Q: The target is nucleoredoxin from Cacopsylla melanoneura.

Target sequence: MSINSPICTSSPKISNIDQSVELLSSVSKFDLGGRCSRNGQERITFHTLTSSCQVLGLYFSAHWCPPCKAFTPQLIETYWTLKEEGRQFEIIFISSDRSETSYQTYLNCMPWLSIPYNHSTTRSSLATLYNIQGIPSLVLLSCKEKKNSKF

Starting binder: MEREFEDDDVRLRLPAESSGGLRPLAELEHYPDSSPYARARMQLLAQALIFEAFGMEPPEPAREVLDALRRR

In silico complex, binder last:
């Protein structure tokens, strides 16, 4: 096979962050955790989330994972501490659960948002993008509103 | 720029700053063969990193655990 395969290399390169935005923006509606205080009728999209969020956590986890089950209660405590301090902190759970039932059971204990289980390609693409090799993993992102940044 | 701190139990990456709508602040990952001690360290590291993301002083013992990892 020829090394000169007709692969176009003139396409613009997209950073990991720009790819995250595209993947997260493709989610039409995030699931709510069972302990979430948001109104269940409120439609949450990535755009509405970032308009009111200062720090976003991407939480890679699974119900079958003992270290995750030990970690989640402490993350919940920190989450509420920041919320009680009036901080705009949000977490999106990205499940590695192996069934929708396991996913829903685990999500029911969480106070934050989640990528729907049936968006499996979005979940796996995010894990690949951040090179997630073990769980629990937490990625923290600043939701700085894009404006006249010269950078 | 990007800094990485690692021991037998955890890996912490502080990616380089970028412009745009989202800026990476920290990536924290738990190694799979961790002890109960390593699980506690992961919890405290996450707390400290979250507080720092908001410019808040992490409470003890979370602050000391993060400081100790950075000194390595």
């Amino acid at each position: 096979m020829s090394i000169n395969s007709p692969i176009c290399t003139s396409s613009p390169k997209i950073s990991n962050i720009d790819q995250s935005v595209e993947l997260l923006s493709s989610v039409s509606k995030f699931d709510l955790g069972g302990r979430c205080s948001r109104n269940g009728q409120e439609r949450i999209t990535f755009h509405t989330l970032t308009s009111s969020c200062q720090v976003l956590g991407l939480y890679f986890s699974a119900h079958w994972c003992p270290p995750c089950k030990a970690f989640t209660p402490q993350l919940i405590e920190t989450y509420w501490t920041l919320k009680e301090e009036g901080r705009q902190f949000e977490i999106i759970f990205i499940s590695s659960d192996r069934s929708e039932t396991s996913y829903q059971t685990y999500l029911n204990c969480m106070p934050w948002l989640s990528i729907p289980y049936n968006h499996s390609t979005t979940r796996s693409s995010l894990a690949t993008l951040y090179n997630i090799q073990g769980i629990p993993s937490l990625v923290l992102l600043s939701c700085k509103e894009k404006k006249n940044s010269k950078f | 720029m990007e800094r990485e701190f690692e021991d037998d139990d955890v890996r912490l990456r502080l990616p380089a700053e970028s412009s745009g709508g989202l800026r990476p602040l920290a990536e924290l990952e738990h190694y799979p063969d961790s002890s109960p001690y390593a699980r506690a360290r992961m919890q405290l590291l996450a707390q400290a990193l979250i507080f720092e993301a908001f410019g808040m002083e992490p409470p003890e013992p979370a602050r000391e655990v993060l400081d100790a990892l950075r000194r390595r």

All structures and binding outcomes here come from computation rather than measurement.

Claim: the L22W+E29Y variant binds better than the starting design. Agree or disagree?

A: Disagree; predicted binding is about equal, so the start remains the current lead. In a binder loop, W22 keeps leucine's contacts with target V21, F46, L141 and C143 and adds I17, C53, L56 and S142. Binder Y29 hydrogen-bonds to the target backbone at Y130 instead of Q133 and G134. The effects may cancel, or both may be small.

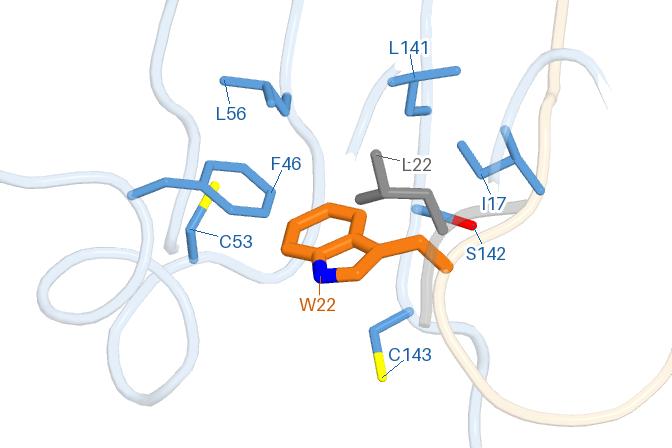
L22W beside target I17, F46, C53 and L141, with the old side chain gray, the new one orange and target residues blue. Each close-up shows one of several predicted models, with close polar atoms joined by dashes; some don't hold up in repeat predictions, and the text doesn't count them.

Q: Does D9G+E52M make the binder bind better?

A: Yes, predicted binding goes up, and this becomes the current lead. In the binder's helix, E52 has no lasting partner on the target, whereas M52 lies against target F151, as binder L49 now does. Methionine plausibly suits that aromatic ring better than a charge. Binder position 9 makes no persistent contact either way, though D9G could act indirectly.

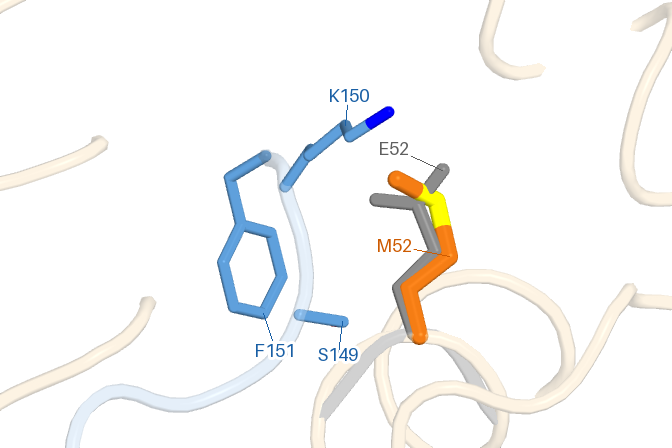
E52M with target S149, K150 and F151.

Q: How would you rate A26E+I50A for binding?

A: Very harmful, by prediction, and it is discarded. Binder A26 normally pairs its backbone with target L140, while binder I50 sits among target T78, L82, F89, L138 and L140. The variant cannot be placed reliably, so its contacts are unknown. Adding charge near this largely hydrophobic patch, removing bulk from it, or both could be responsible.

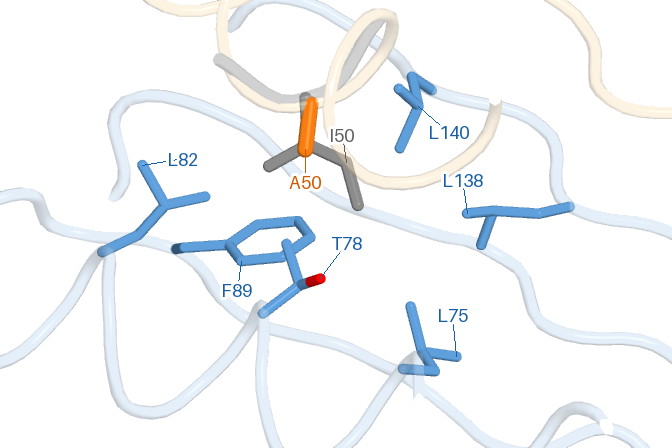
I50A with target T78, L82, F89, L138 and L140.

Q: Would you expect R23W+R39L to destabilise the complex?

A: Yes, the modelled complex is destabilised, so neither edit stays. On the binder's strand, R23 hydrogen-bonds to target S142 and the backbone of K144 and K146. W23 rests against target S142 and E145, but of those bonds retains only the backbone pairing with S142. Binder L39 trades target P66 for F71. The lost hydrogen bonds are a plausible cause.

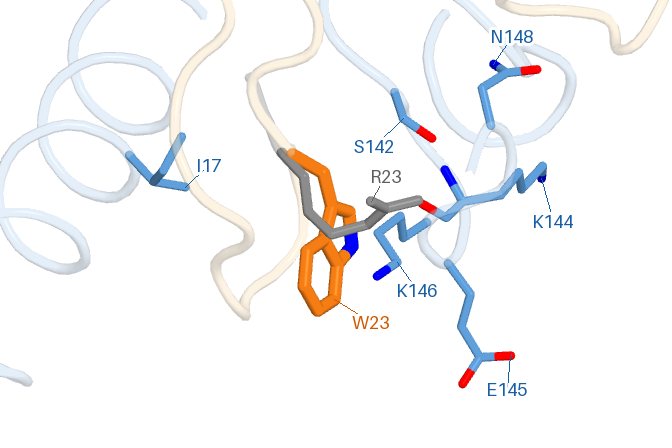
R23W with target S142, K144, E145 and K146.

Q: Can you tell me whether binding gets worse or better with G21P+M42F?

A: Better, the prediction says, and both edits are carried forward. In the binder's helix, F42 keeps methionine's contacts with target F71 and P136 and adds S137; an aromatic ring may fit well against the phenylalanine and proline rings. Binder P21, like glycine, only grazes the target but could stiffen its loop. Either edit might supply the gain.

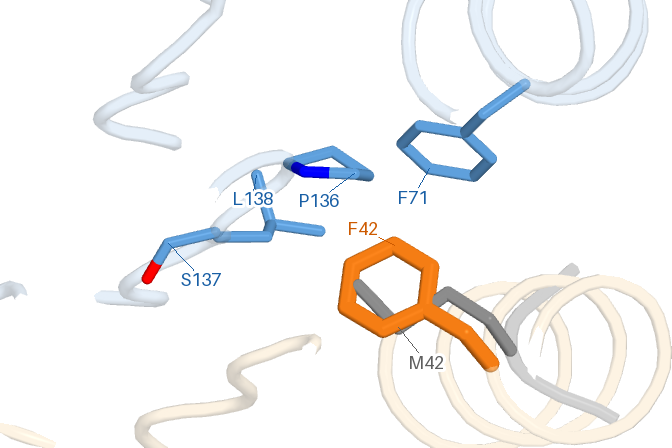
M42F with target F71, P136 and S137.

Q: Claim: R3Q+L49W binds better than the current lead. Agree or disagree?

A: Disagree; it is predicted to bind worse and is dropped. Binder R3, on a strand, hydrogen-bonds to the backbone of target F151, and binder L49 leans on that residue from the helix. Both contacts vanish, and W49 merely brushes target L140. A looser hold on F151 may explain the decline.

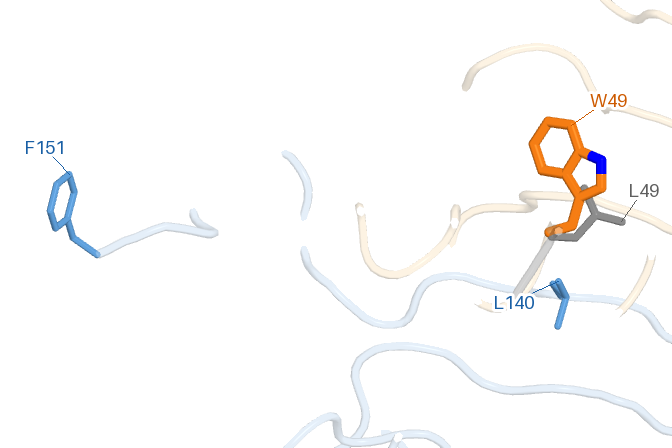
L49W with target L140 and F151.

Q: Does L25E+Q43Y improve binding?

A: No, predicted binding is far worse, and the current lead stands. On the binder's strand, L25 touches target L140, L141, S142 and F151. E25 keeps the backbone pairing and adds a hydrogen bond to S142, but loses F151 and brings charge into hydrophobic surroundings, which is probably costly. In the helix, Y43 gives up hydrogen bonds to target A70 and Q74, so it may share the blame.

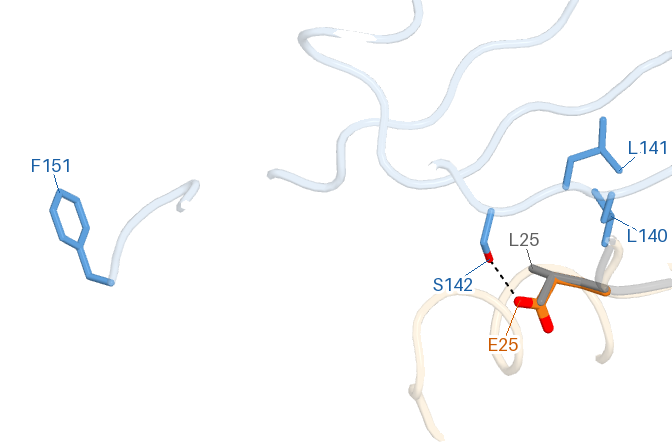
L25E with target L140, L141, S142 and F151.

Q: Would you expect F42M+M52E to destabilise the complex?

A: Yes, the complex is predicted to be less stable, so F42 and M52 stay. Restoring these starting residues costs binder position 42 its contact with target S137, and position 52 its contact with target F151. Since G9 and P21 remain, at least one of the two helix positions appears to matter in its own right.

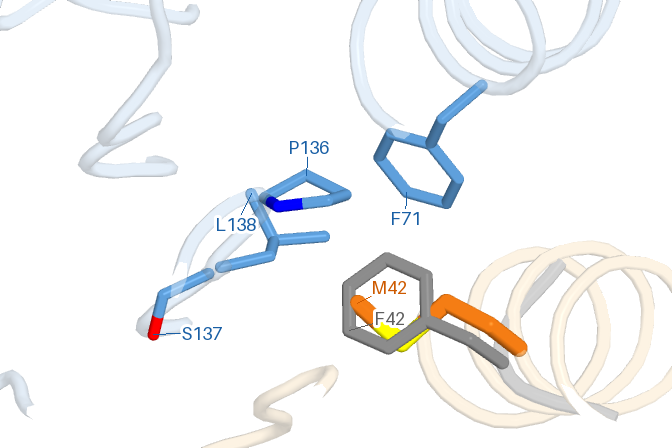
F42M with target F71, P136 and S137.

Q: Does binding get worse or better with A26H+M52I?

A: Far worse, according to the prediction, and neither edit is kept. Binder H26 preserves alanine's backbone bond to target L140, but I52 loses target F151, as do binder R3 and L25. Histidine may crowd the strand, or branched isoleucine may lack methionine's reach; the contacts alone hardly explain so large a drop.

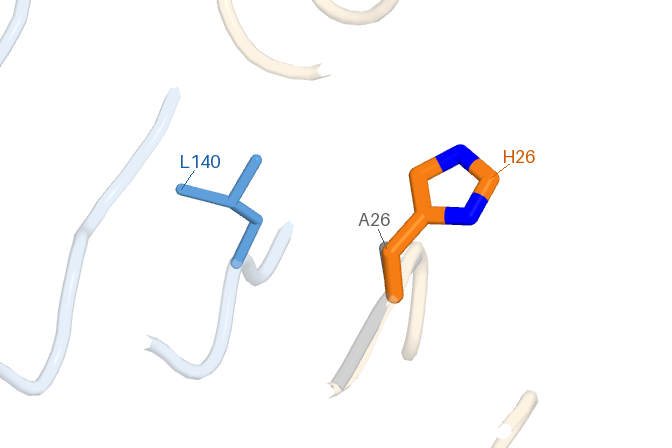
A26H with target L140.

Q: Rate L25F+I50L as a change to binding.

A: Neutral, as modelled, so the current lead is unchanged. On the binder's strand, F25 exchanges target F151 for V55. In the helix, L50 keeps target T78, F89 and L140 but loses L82 and L138. Both positions remain hydrophobic, which may be why the rearrangement is tolerated.

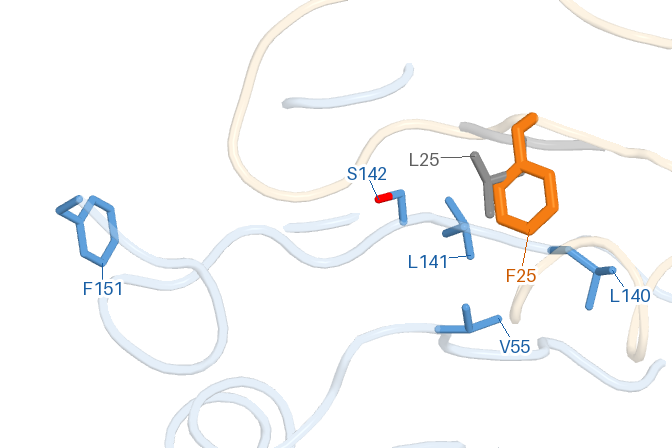
L25F with target V55, L140 and F151.

Q: Claim: E27I+H30L is a better binder than the current lead. Agree or disagree?

A: Agree, it is predicted to bind better and becomes the current lead. Both edits lie on the binder strand that pairs with the target. I27 keeps target V139 and swaps Y130 for P12. L30 keeps target P67 and P136, though a backbone bond to I135 goes. Nonpolar side chains plausibly suit these valine and proline surfaces. Binder R11 and R13 also gain hydrogen bonds to the target backbone around N131, which may contribute.

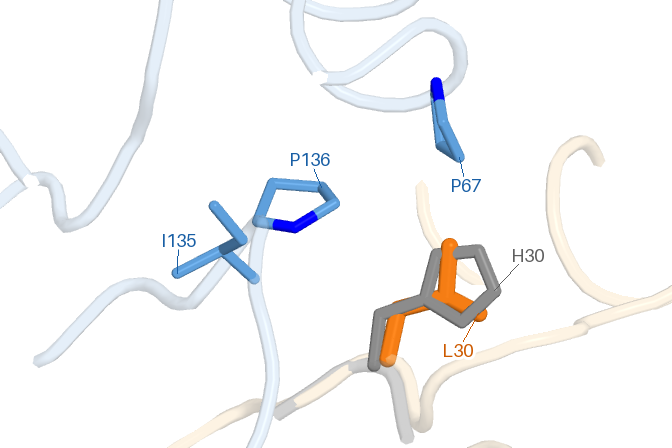
H30L with target P67, I135 and P136.

Q: Does L30M+M56D strengthen binding?

A: No, computed binding stays about the same, and the edits are left behind. Binder M30 reproduces leucine's contacts with target P67 and P136. In a binder loop, D56 replaces methionine's packing against target L82 and R87 with a salt bridge to R87. It also sits near target E85, whose like charge may offset that attraction.

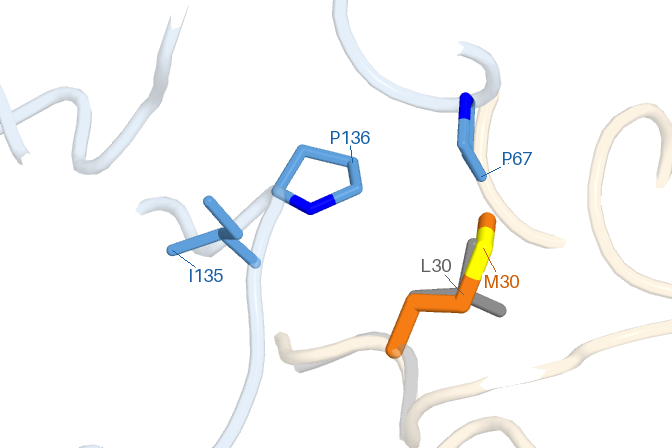
L30M with target P67, I135 and P136.

Q: How does S19E+L22P rate for binding?

A: Neutral in the prediction, so the current lead holds. Binder position 19 loses only glancing contacts. In the same loop, P22 retains target V21 but lets go of F46, L141 and C143. Neighbouring binder P21 meanwhile settles against target C143, K144 and E145, perhaps compensating.

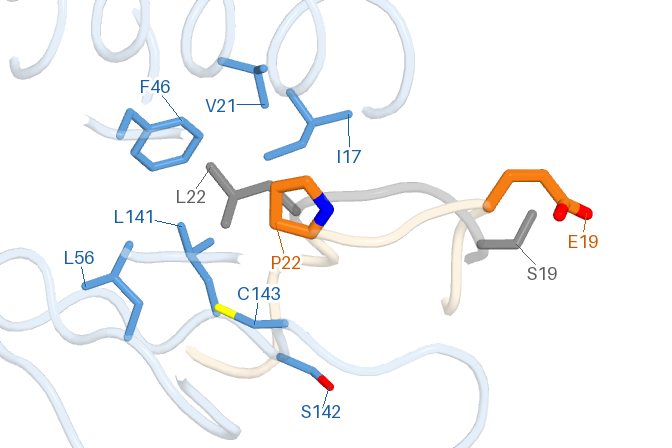
L22P and S19E with target I17, V21, F46, L141 and C143.

Q: Would you expect L28M+F51L to destabilise the complex?

A: No, modelled stability stays about the same, and neither edit is adopted. Binder M28 keeps the strand's backbone bond to target L138 and adds packing against L138 and L140. In the helix, L51 touches target L82 as phenylalanine does. Losses elsewhere, including binder L30's contact with target P67, may balance the added packing.

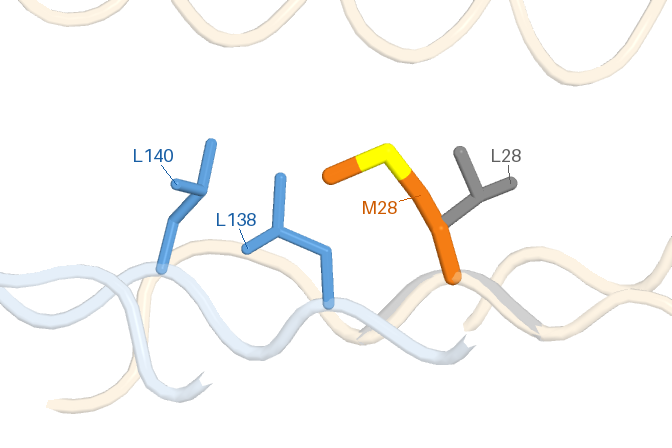
L28M with target L138 and L140.

Q: Can you tell me whether E2D+L30Y makes binding worse or better?

A: Neither, by prediction, and the current lead remains. Binder Y30 meets target P67 and P136 as leucine does, with the same backbone bond, suggesting room for various side chains. Near the binder's N-terminus, the shorter D2 loses glutamate's hydrogen bond to target S11 without an evident net cost.

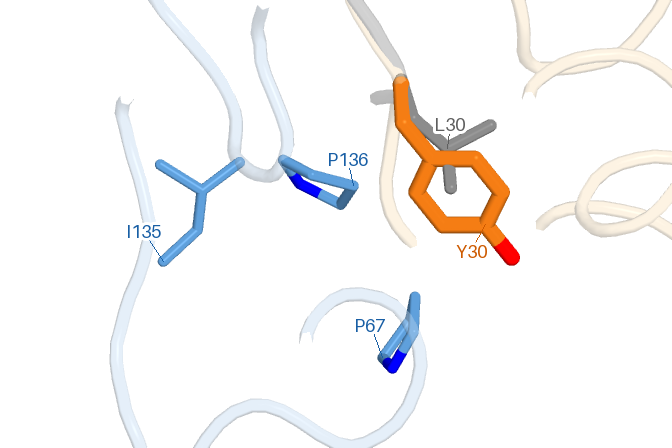
L30Y with target P67, I135 and P136.

Q: Claim: R3E+S19D binds better than the current lead. Agree or disagree?

A: Disagree; predicted binding is about equal, so the edits are not retained. In the current lead, binder R3 only skims target F151, and binder S19 lightly meets target I17 and E145. E3 loses its contact, while D19 still grazes I17. There seems to be little to lose at either position.

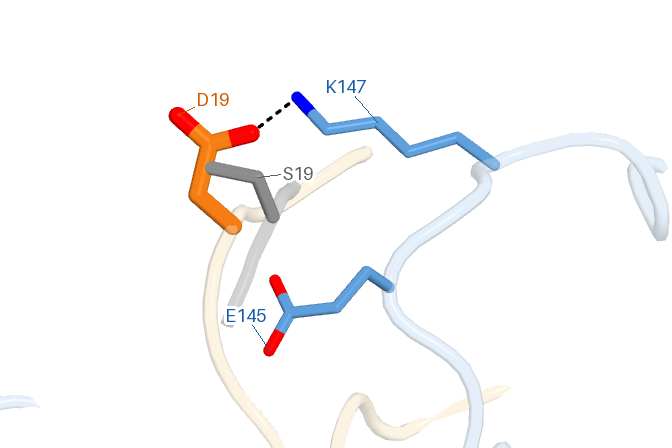
S19D with target E145 and K147.

Q: Does I50A+M52R make the binder bind better?

A: No, predicted binding stays about the same, and the current lead is kept. Binder A50 retains only target F89 from isoleucine's patch. Binder R52 still lies against target F151, perhaps through its long aliphatic stem, and binder R70 gains contacts there that may compensate. This points toward A26E as the trouble in A26E+I50A, although the surrounding sequence differs.

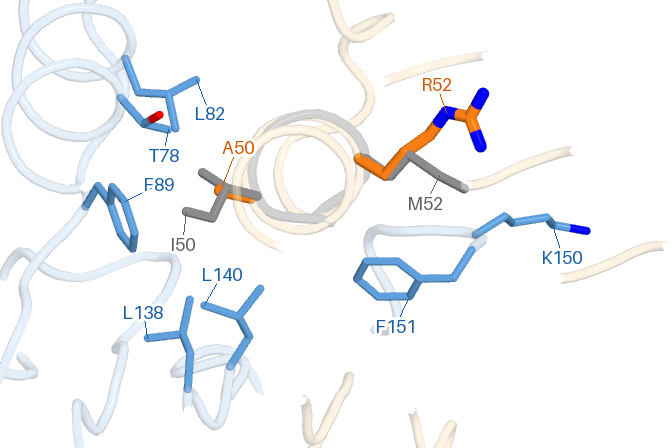
I50A and M52R with target L82, F89, L140 and F151.

Q: Which design is best overall?

A: The one carrying D9G+G21P+E27I+H30L+M42F+E52M. It is predicted to bind far better than the start, with a confidently modelled interface.

Final binder: MEREFEDDGVRLRLPAESSGPLRPLAILELYPDSSPYARARFQLLAQALIFMAFGMEPPEPAREVLDALRRR

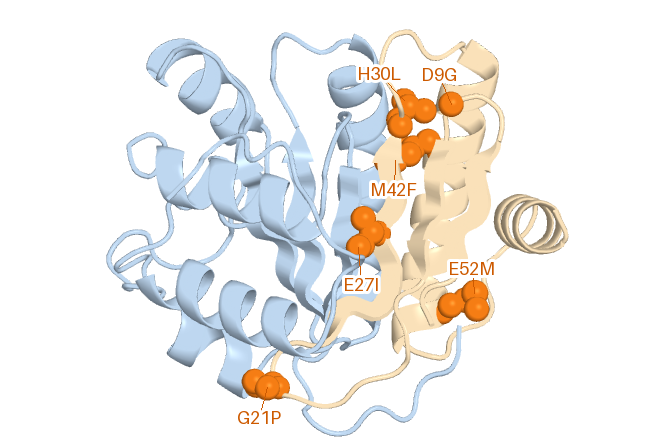
The final complex, with the target pale blue, the binder pale orange and side chains that differ from the start as orange spheres.

Q: What does this target want from a binder?

A: The predictions favor a binder strand, positions 23 to 30, whose backbone pairs with target S142, L140, L138 and P136. Along it they favor hydrogen-bonding arginine at 23, small alanine at 26, hydrophobic residues at 25 and 27, and leucine, methionine or tyrosine at 30.

On the binder's helix, they favor phenylalanine at 42 against target F71 and P136, with leucine at 49 and a long side chain such as methionine at 52 against target F151. Binder I50 and F54 cover the patch around target L82 and F89, though 50 can be smaller in some combinations and 54 is untested.

Because the edits come in pairs, these individual preferences are inferences. With that caution, the predictions argue against glutamate at binder position 25 or 52, bulky or charged residues at 26, and tryptophan at 23 or 49. Binder L39, Y43 and I52 are also suspect, since they appear only in variants predicted to bind worse.